The target is myosin V from a flowering plant (Mesangiospermae), an actin-based motor, though the chain used here may be only one domain of it. The site combines helices, short strands and the loops between them, and the binder is a 116-residue nanobody. Every structure and outcome below is a computed prediction, with no measured affinity behind it.

Target sequence: MGTPPKVYEGSHIWVEDPEVVWIDGKVLKILGDEVEVETSDGRTVTASISKTYPKDEEDHAEGFNDMTKLSYMHEAGVLHNLEIRYQINKIYTYSGGILIAVNPFQRLPDLYDIKMMERYKGAPFGELSPHVFAIGEAAFRDMMNEGTSNSILVSGESGAGKTETSKTKTTKMLMQYLAYLGGHKEGEGRSVEQQVLEVGFVI

Starting nanobody: QLQLVESGGGLVQAGGSLRLSCTASGSAMVMGWFRQGPGKEREFVAYIGVRAGSTYYADSVKGRFTISRDNAKNTLYLQMNSLKSEDTAVYYCAAISIFDLSEAVWGKGTRVTVSS

Backbone model:
Amino acid sequence: MGTPPKVYEGSHIWVEDPEVVWIDGKVLKILGDEVEVETSDGRTVTASISKTYPKDEEDHAEGFNDMTKLSYMHEAGVLHNLEIRYQINKIYTYSGGILIAVNPFQRLPDLYDIKMMERYKGAPFGELSPHVFAIGEAAFRDMMNEGTSNSILVSGESGAGKTETSKTKTTKMLMQYLAYLGGHKEGEGRSVEQQVLEVGFVI
Amino acid sequence: QLQLVESGGGLVQAGGSLRLSCTASGSAMVMGWFRQGPGKEREFVAYIGVRAGSTYYADSVKGRFTISRDNAKNTLYLQMNSLKSEDTAVYYCAAISIFDLSEAVWGKGTRVTVSS
């Protein structure tokens, strides 16, 4: 209710920008329902307070691996966190129980190799960096401990009509991990539906 | 919908230079270049963070290629210097849309041929 506004003279905020979507800046003046802002690229703009978002005063160099820990959970802050992590090849980020996957442009071969699978096998959820293997491990552990069937929901728009593959890499890597956990039993007719968990991706 | 249109491909002598362009019709978090040579898998070349400006290059092109972006024109560039015959490929512009981070949007490609 009456939480003081996070927008004040000298505070750092996000404003909408036609070129980079969200640009950060410092509030110079509050003018009623508007603010005068010096953007990080050196412009002075006027923005409606209702179209601004507060920015964390300090950036973390590697971002947060779970976005429920952001001080301000809004589109600008979420995108900023994902961008920081992308710069250091961390394409996976949690938001609570949801795994957010950003498409990696470069190949990250070590991300899905057998050594990575061995690292996640048996690891409690949240102990290691966010990863699709952590989702698969948690699903497998729940199945083994509770005897329940689970489904993993992978959502996101595929590039229909592109000449590239239409398959999502997340589903492929998850299936490879579940096959790894099943060992030779996967090749002996073990049902993939029995391994599937319902997990929502936020895109 | 984010759409990407490449241009600038062509025939060039080994050791020469060429600049590719890609104009985007929407907002992206990351833009980059890929290429597919004859009989090869598509491979990563370089990317640039749209907001942060940070760049990353495949080892095979470091020091020879430079990725850049003109924010006002929403246009991505790839300056290719010291071209080699193995750089012959169809070059694709790619972007990660802010509205669907899990999938890349691709251009139709522009052909680069490097003659010996």

Numbering runs sequentially along each chain, without an antibody scheme. At the start, binder V30, F34, F44, Y47, A94 and I96 gather around target F105, in a loop. Binder M29 lies against the target helix carrying E83 and Y86, binder R51 forms a salt bridge with that glutamate, and binder L101 pairs backbones with target N103. Each step edits the parent, meaning the best design so far.

Step 1 makes I98Q and D100A in the binder's CDR3, and ranks worse. In the parent, I98 rests on target V21 and D100 hydrogen bonds to the backbone of target E157. Glutamine is less hydrophobic and alanine has no side-chain acceptor, so either loss could matter, but the variant cannot be placed reliably enough to tell.

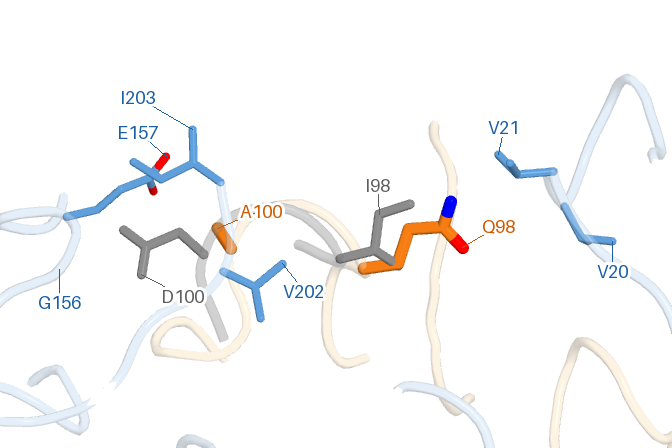
I98Q and D100A near target V21 and E157, with old side chains gray, new ones orange and target residues blue. In every panel, a dashed line is a polar contact in that particular model; a bond that most other predictions lack is treated as absent in the text.

Step 2, I96W with V105Y in CDR3, ranks far worse. Binder I96 sits among target Y86, V102, N103 and F105, whereas binder V105 has no lasting contact. No dependable pose emerges for the variant. Crowding by tryptophan is the likelier cause, although the tyrosine cannot be cleared.

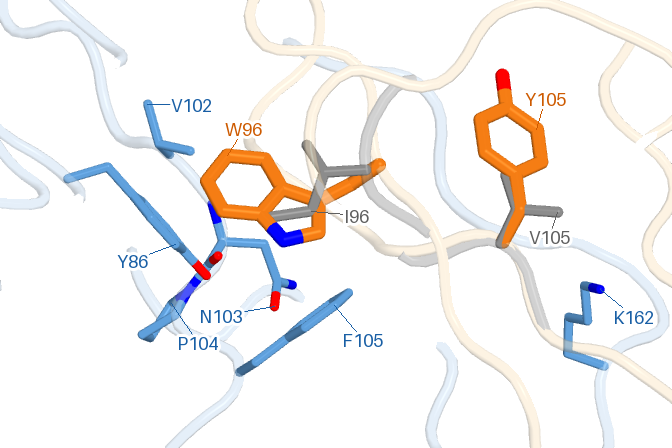
I96W and V105Y laid onto the parent's pose, with target Y86, V102, N103 and F105.

In step 3, the pair I98E and L101H is predicted to weaken binding greatly. The parent's I98 and L101 cover target V21 and V102, respectively. Putting a charged or polar group against valine probably costs hydration without supplying a partner, but the variant's placement is too uncertain to show this.

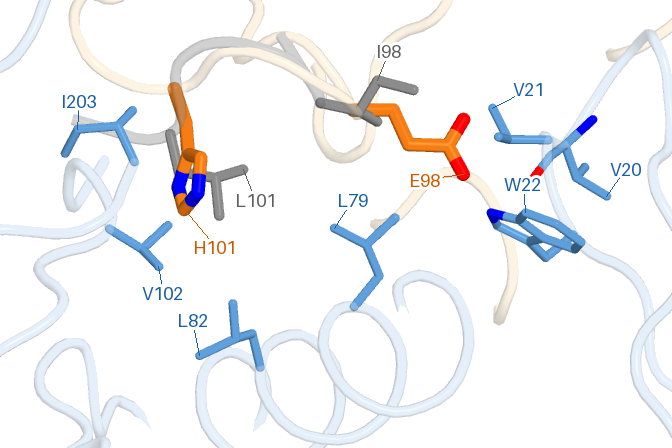
L101H and I98E overlaid on the parent's pose, near target V21, L79, L82 and V102.

Step 4 combines S54R in CDR2 with A104I in CDR3, and ranks better. The serine only grazed target Q87, while arginine lies against it and hydrogen bonds to it through its own backbone. Isoleucine likewise settles onto target N103 and F105, which alanine hardly reached. Longer side chains seem to close gaps, though the credit cannot be divided. Elsewhere, binder Y47 gains a hydrogen bond to the backbone of target Y86, and binder R51 loses its bond to target H80. Both edits carry forward.

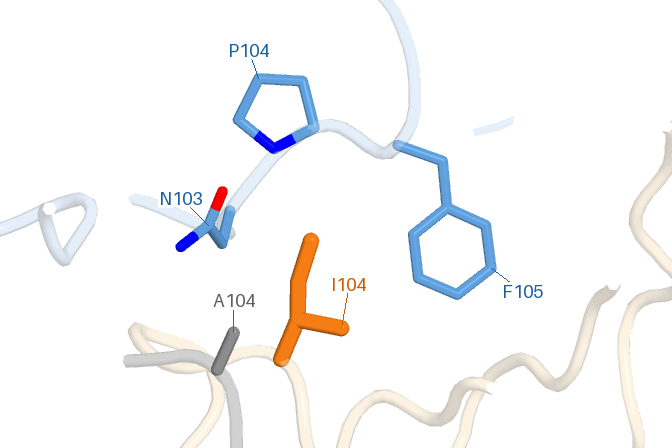
A104I beside target N103, P104 and F105.

With D100N and I104W, step 5 ranks far worse. Binder D100 now only brushes target S158, while I104 rests on target N103 and F105. The variant has no trustworthy pose. An indole may be too large where isoleucine fits, though removing the aspartate's charge could also contribute.

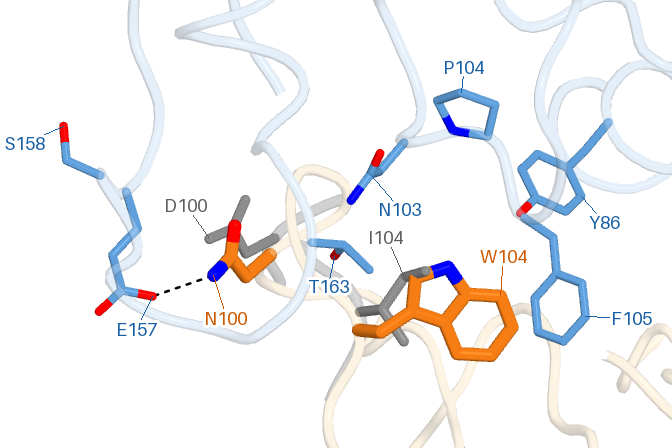
I104W and D100N with target N103, F105, E157 and S158.

Step 6 introduces A94Y and I98V, and is predicted to weaken binding sharply. At the base of CDR3, A94 already touches target F105 with just a methyl group, suggesting little room for tyrosine. Valine also shortens binder I98, which here spans target V21 and L79. Without a reliable pose for the variant, both explanations remain inferences.

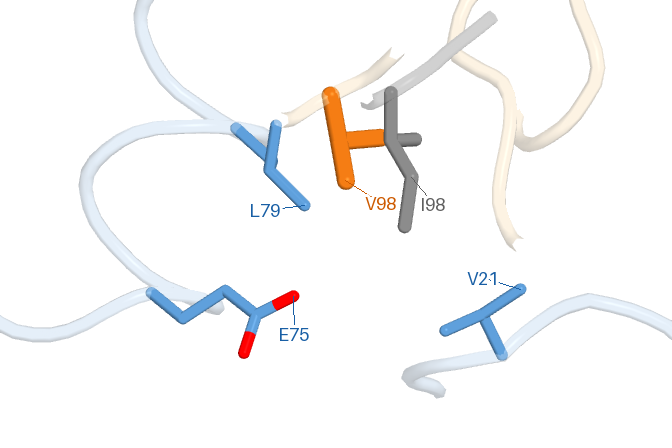
I98V near target V21, E75 and L79.

M29F in CDR1 and S102E in CDR3 make up step 7, which is predicted to strengthen binding. Phenylalanine keeps the methionine's contacts with target L82, E83 and Y86 and extends to L79 and V102, a largely hydrophobic patch suited to a broad ring. Glutamate retains the serine's backbone hydrogen bond to target N103 and gives up target S166, instead touching target A101 and hydrogen bonding to T168 and T170. Threonine hydroxyls are good partners for a carboxylate, so either edit could explain the gain. Both join the parent.

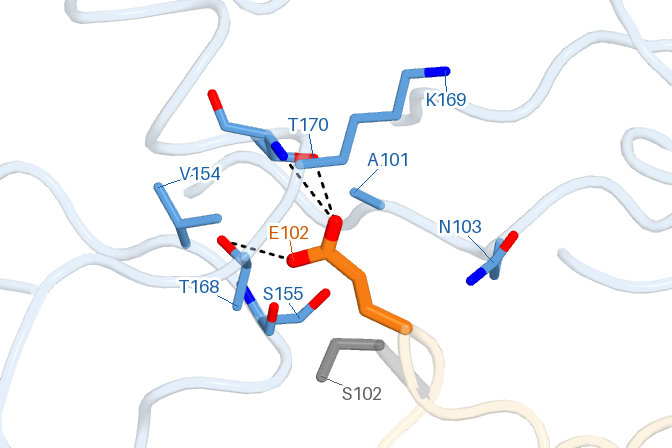
S102E among target A101, N103, T168 and T170.

Step 8 pairs the reversion F29M with L101F, and ranks worse. Methionine no longer reaches target L79. Binder F101 keeps the leucine's contacts and adds target L79, L82 and I100, but its neighbour E102 loses target A101 and T170. The larger ring may shift CDR3 at the expense of those interactions, or the loss of F29 may be the main cost.

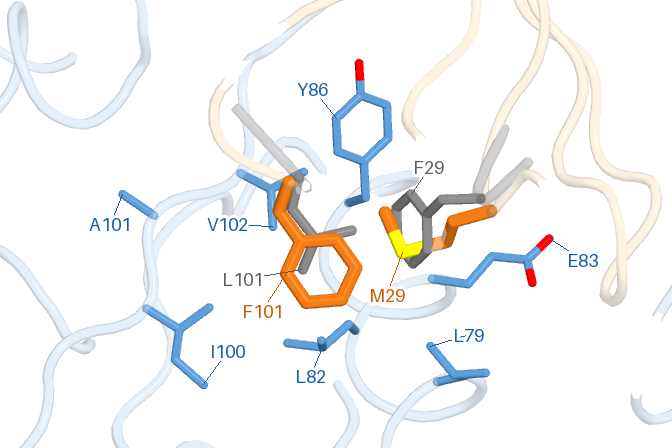
L101F and F29M with target L79, L82, Y86, I100 and V102.

Step 9 puts G49L and A52L into CDR2, and ranks better. Glycine scarcely met target E83, whereas L49 lies across target E83, Y86 and Q87. L52 preserves the alanine's backbone hydrogen bond to target E83 and adds packing against E83 and I84. Even polar helix residues offer aliphatic stems for leucine to cover, which plausibly outweighs binder I96 losing touch with target Y86. Both leucines are kept.

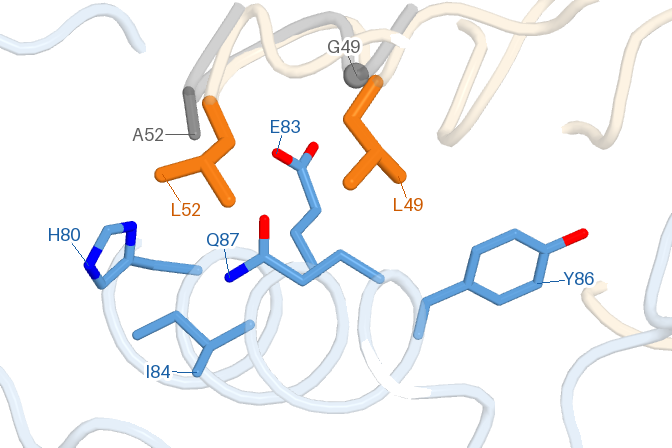
A52L and G49L along target E83, I84, Y86 and Q87.

For step 10, Y47T and L101Q together are predicted to weaken binding greatly. At the edge of CDR2, Y47 bridges target Y86 and F105, while threonine hardly reaches even F105. Glutamine retains the leucine's contact with target V102 and its backbone pairing with N103. Lost aromatic packing is the more visible explanation, although burying a polar amide may add a penalty.

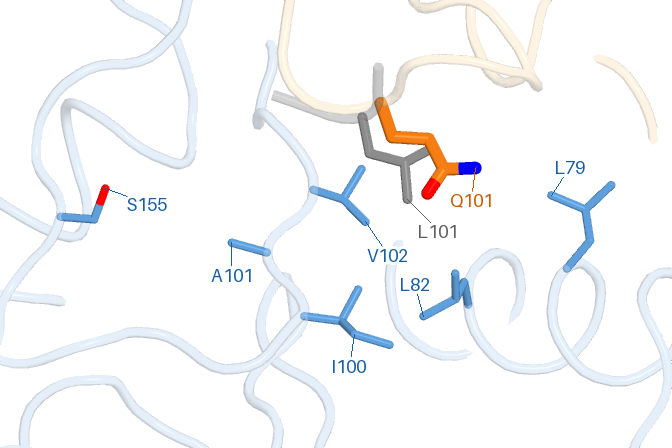
L101Q near target L79, L82, I100 and V102.

Step 11, Y56S with I96F, ranks far worse. Just beyond CDR2, serine still hydrogen bonds to target Q106 but lacks the tyrosine's packing. F96 touches target N103 and F105, as isoleucine did, while binder L49, V50 and R51 each shed an interaction. The local contacts hardly explain so large a drop, though a bulky ring at 96 might tilt the binder.

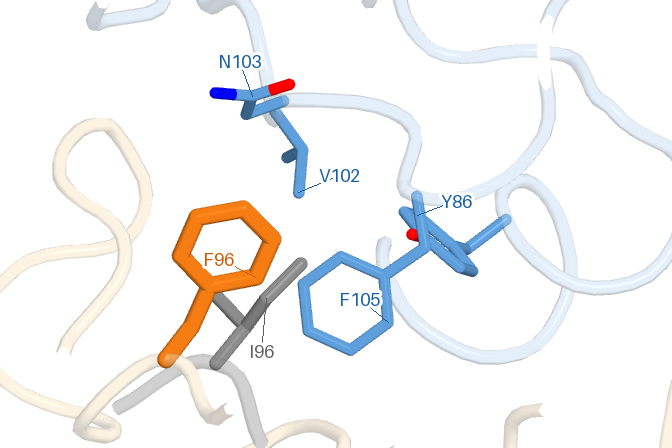
I96F with target Y86, V102, N103 and F105.

Step 12 makes G26E in CDR1 and G32R in the following strand, and is predicted to weaken binding substantially. Binder position 26 goes from skimming target E19 to having no stable contact. R32, where glycine only just met target F105, now lies against that ring and hydrogen bonds to target Y86 and the backbone of P104. However, binder F44 and Y47 both lose F105, and Y47 also loses Y86. Arginine appears to make its bonds by displacing the aromatic cluster.

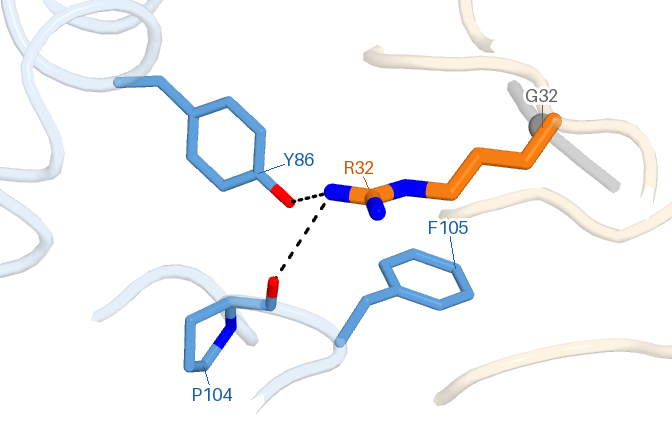
G32R beside target Y86, P104 and F105.

L101W and E102Y, neighbours in CDR3, rank worse in step 13. Tryptophan keeps the leucine's interactions and spreads onto target L79, L82, I100 and I203. Tyrosine gives up the glutamate's contacts with target A101 and T170, turning toward target G156, E157, S166 and F201. The added surface apparently does not compensate for the lost carboxylate or for accommodating so much bulk.

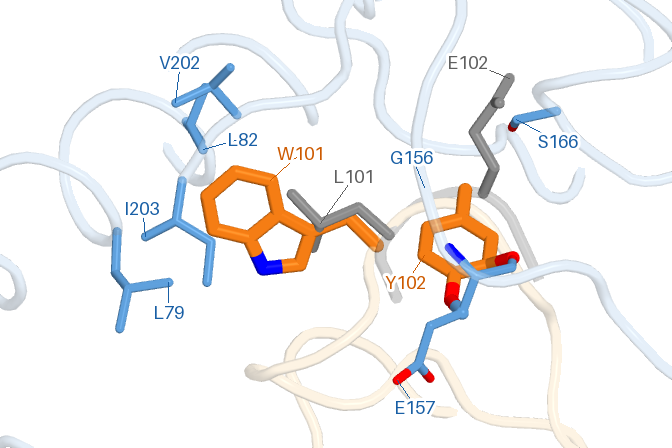
E102Y and L101W with target L79, L82, E157, S166 and I203.

Step 14 tries I96L and I104T, and ranks about the same, so the parent stays. Leucine meets target N103 and F105 much as I96 does. Threonine exchanges the packing of I104 on those residues for a hydrogen bond to N103. Unless the effects cancel, position 96 accepts a similarly sized aliphatic group and position 104 a small polar one.

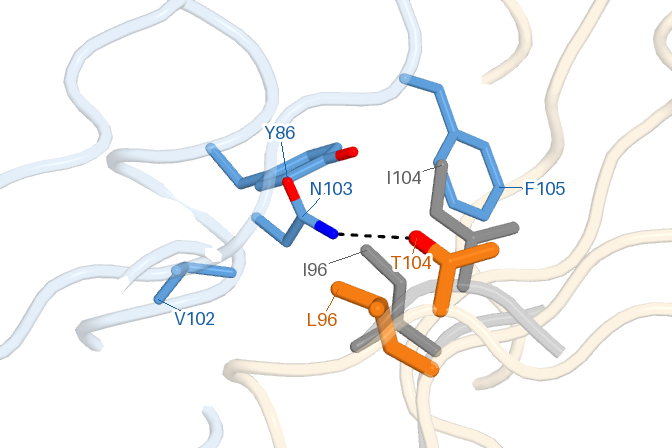
I96L and I104T near target Y86, V102, N103 and F105.

In step 15, V30D and Y56K leave predicted binding essentially unchanged, and neither is kept. In CDR1, aspartate preserves the valine's contacts with target Y86 and F105 and adds a hydrogen bond to Y86, perhaps offsetting the cost of burying charge. Lysine abandons the tyrosine's partner, target Q106, and bonds to the backbone of target Q87.

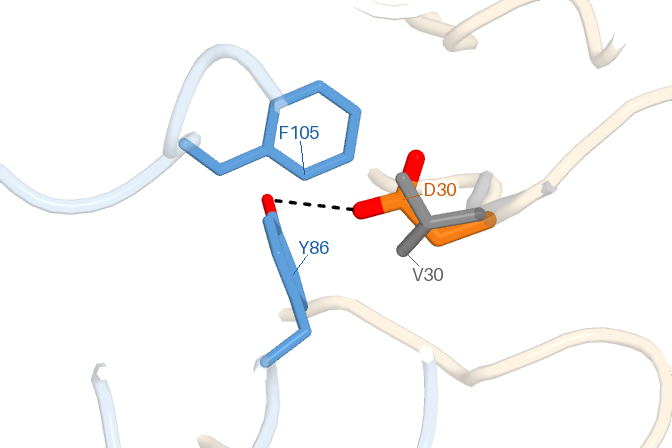
V30D beside target Y86 and F105.

Step 16 joins G32S to E102Y, and ranks worse. Serine makes fuller contact with target F105 than glycine does. Tyrosine retains target A101 and the backbone bond to N103 and touches S166, but the glutamate's bond to target T170 is gone. Binder R51 and L52 also lose their backbone bonds to target E83. The overlap with step 13 casts suspicion on E102Y.

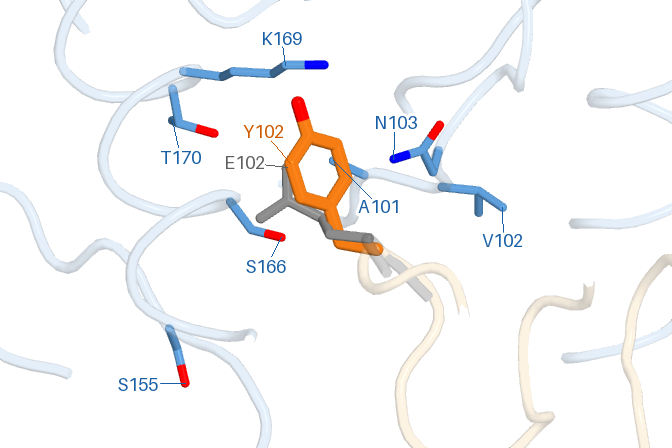
E102Y among target A101, N103, S166 and T170.

Step 17, R51F with E102Y, is predicted to weaken binding. In CDR2, phenylalanine stays against target L79 and E83 and adds W22, but cannot replace the arginine's salt bridge to E83. Tyrosine again sits by target A101 and S166 without bonding to T170. Every E102Y variant falls behind, which suggests that the glutamate matters, although the edit is never tested alone.

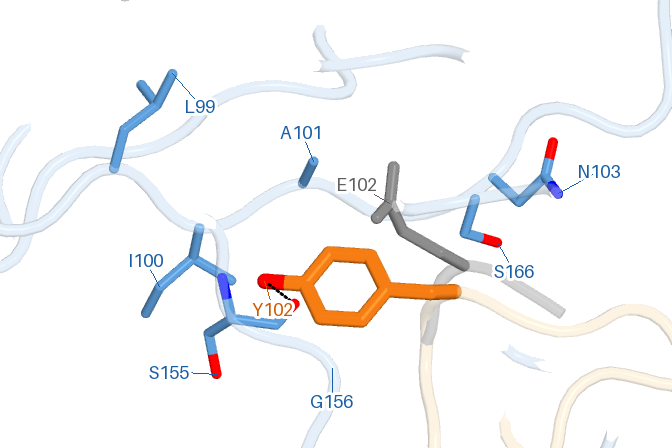
E102Y with target I100, A101, N103 and S166.

With L49I and Y56F, step 18 ranks about level with the parent, which is retained. Isoleucine covers target E83, Y86 and Q87 just as leucine does. Phenylalanine, lacking the tyrosine's hydroxyl, leaves target Q106 and rests on Q87. Together with step 15, this suggests that the bond from position 56 to Q106 is dispensable.

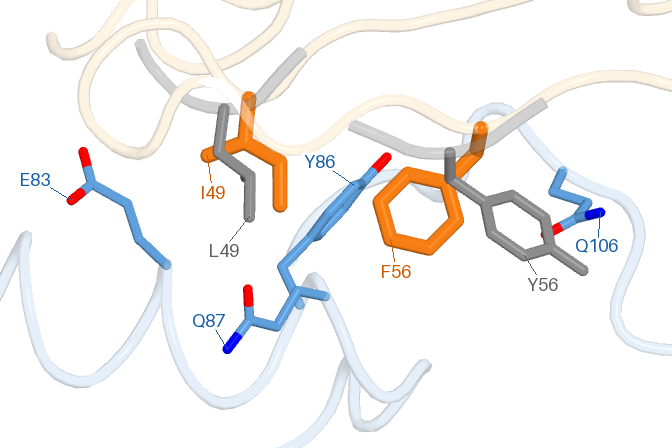
L49I and Y56F near target E83, Y86, Q87 and Q106.

The best design overall comes from step 9 and carries M29F, G49L, A52L, S54R, S102E and A104I. It ranks far better than the start, and its interface is predicted with confidence.

Final nanobody: QLQLVESGGGLVQAGGSLRLSCTASGSAFVMGWFRQGPGKEREFVAYILVRLGRTYYADSVKGRFTISRDNAKNTLYLQMNSLKSEDTAVYYCAAISIFDLEEIVWGKGTRVTVSS

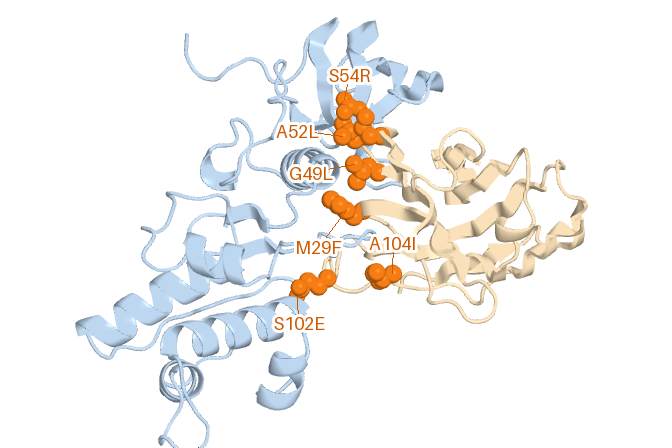
The final complex, with the target pale blue, the binder pale orange and side chains that differ from the start as orange spheres.

The predictions favor a binder that surrounds target F105 and Y86 closely without crowding them. Binder V30 and Y47 meet both rings, while F34, F44, A94, I96 and I104 complete the surface around F105. The preferred pattern is an aromatic at 47, small residues at 32 and 94, and isoleucine or leucine at 96. Along the target helix from L79 to Q87, the models favor binder F29, branched aliphatic residues at 49 and 52, and R51 opposite target E83. In CDR3, they favor I98, a leucine at 101 against target V102, and a glutamate at 102 reaching target T170, with the loop's backbone bonded to target N103.

Because the edits come in pairs, these individual preferences are inferred. Binder positions 30, 56 and 104 appear able to take polar residues that find a hydrogen-bond partner. The changes to avoid, by these predictions, are aromatics at 94, 96, 101, 102 or 104, arginine at 32, polar replacements at 98 or 101, and removal of the ring at 47. Extra contact seems to help on this target when it fills a gap and leaves the aromatic cluster and the CDR3 hydrogen bonds to target N103 and T170 in place.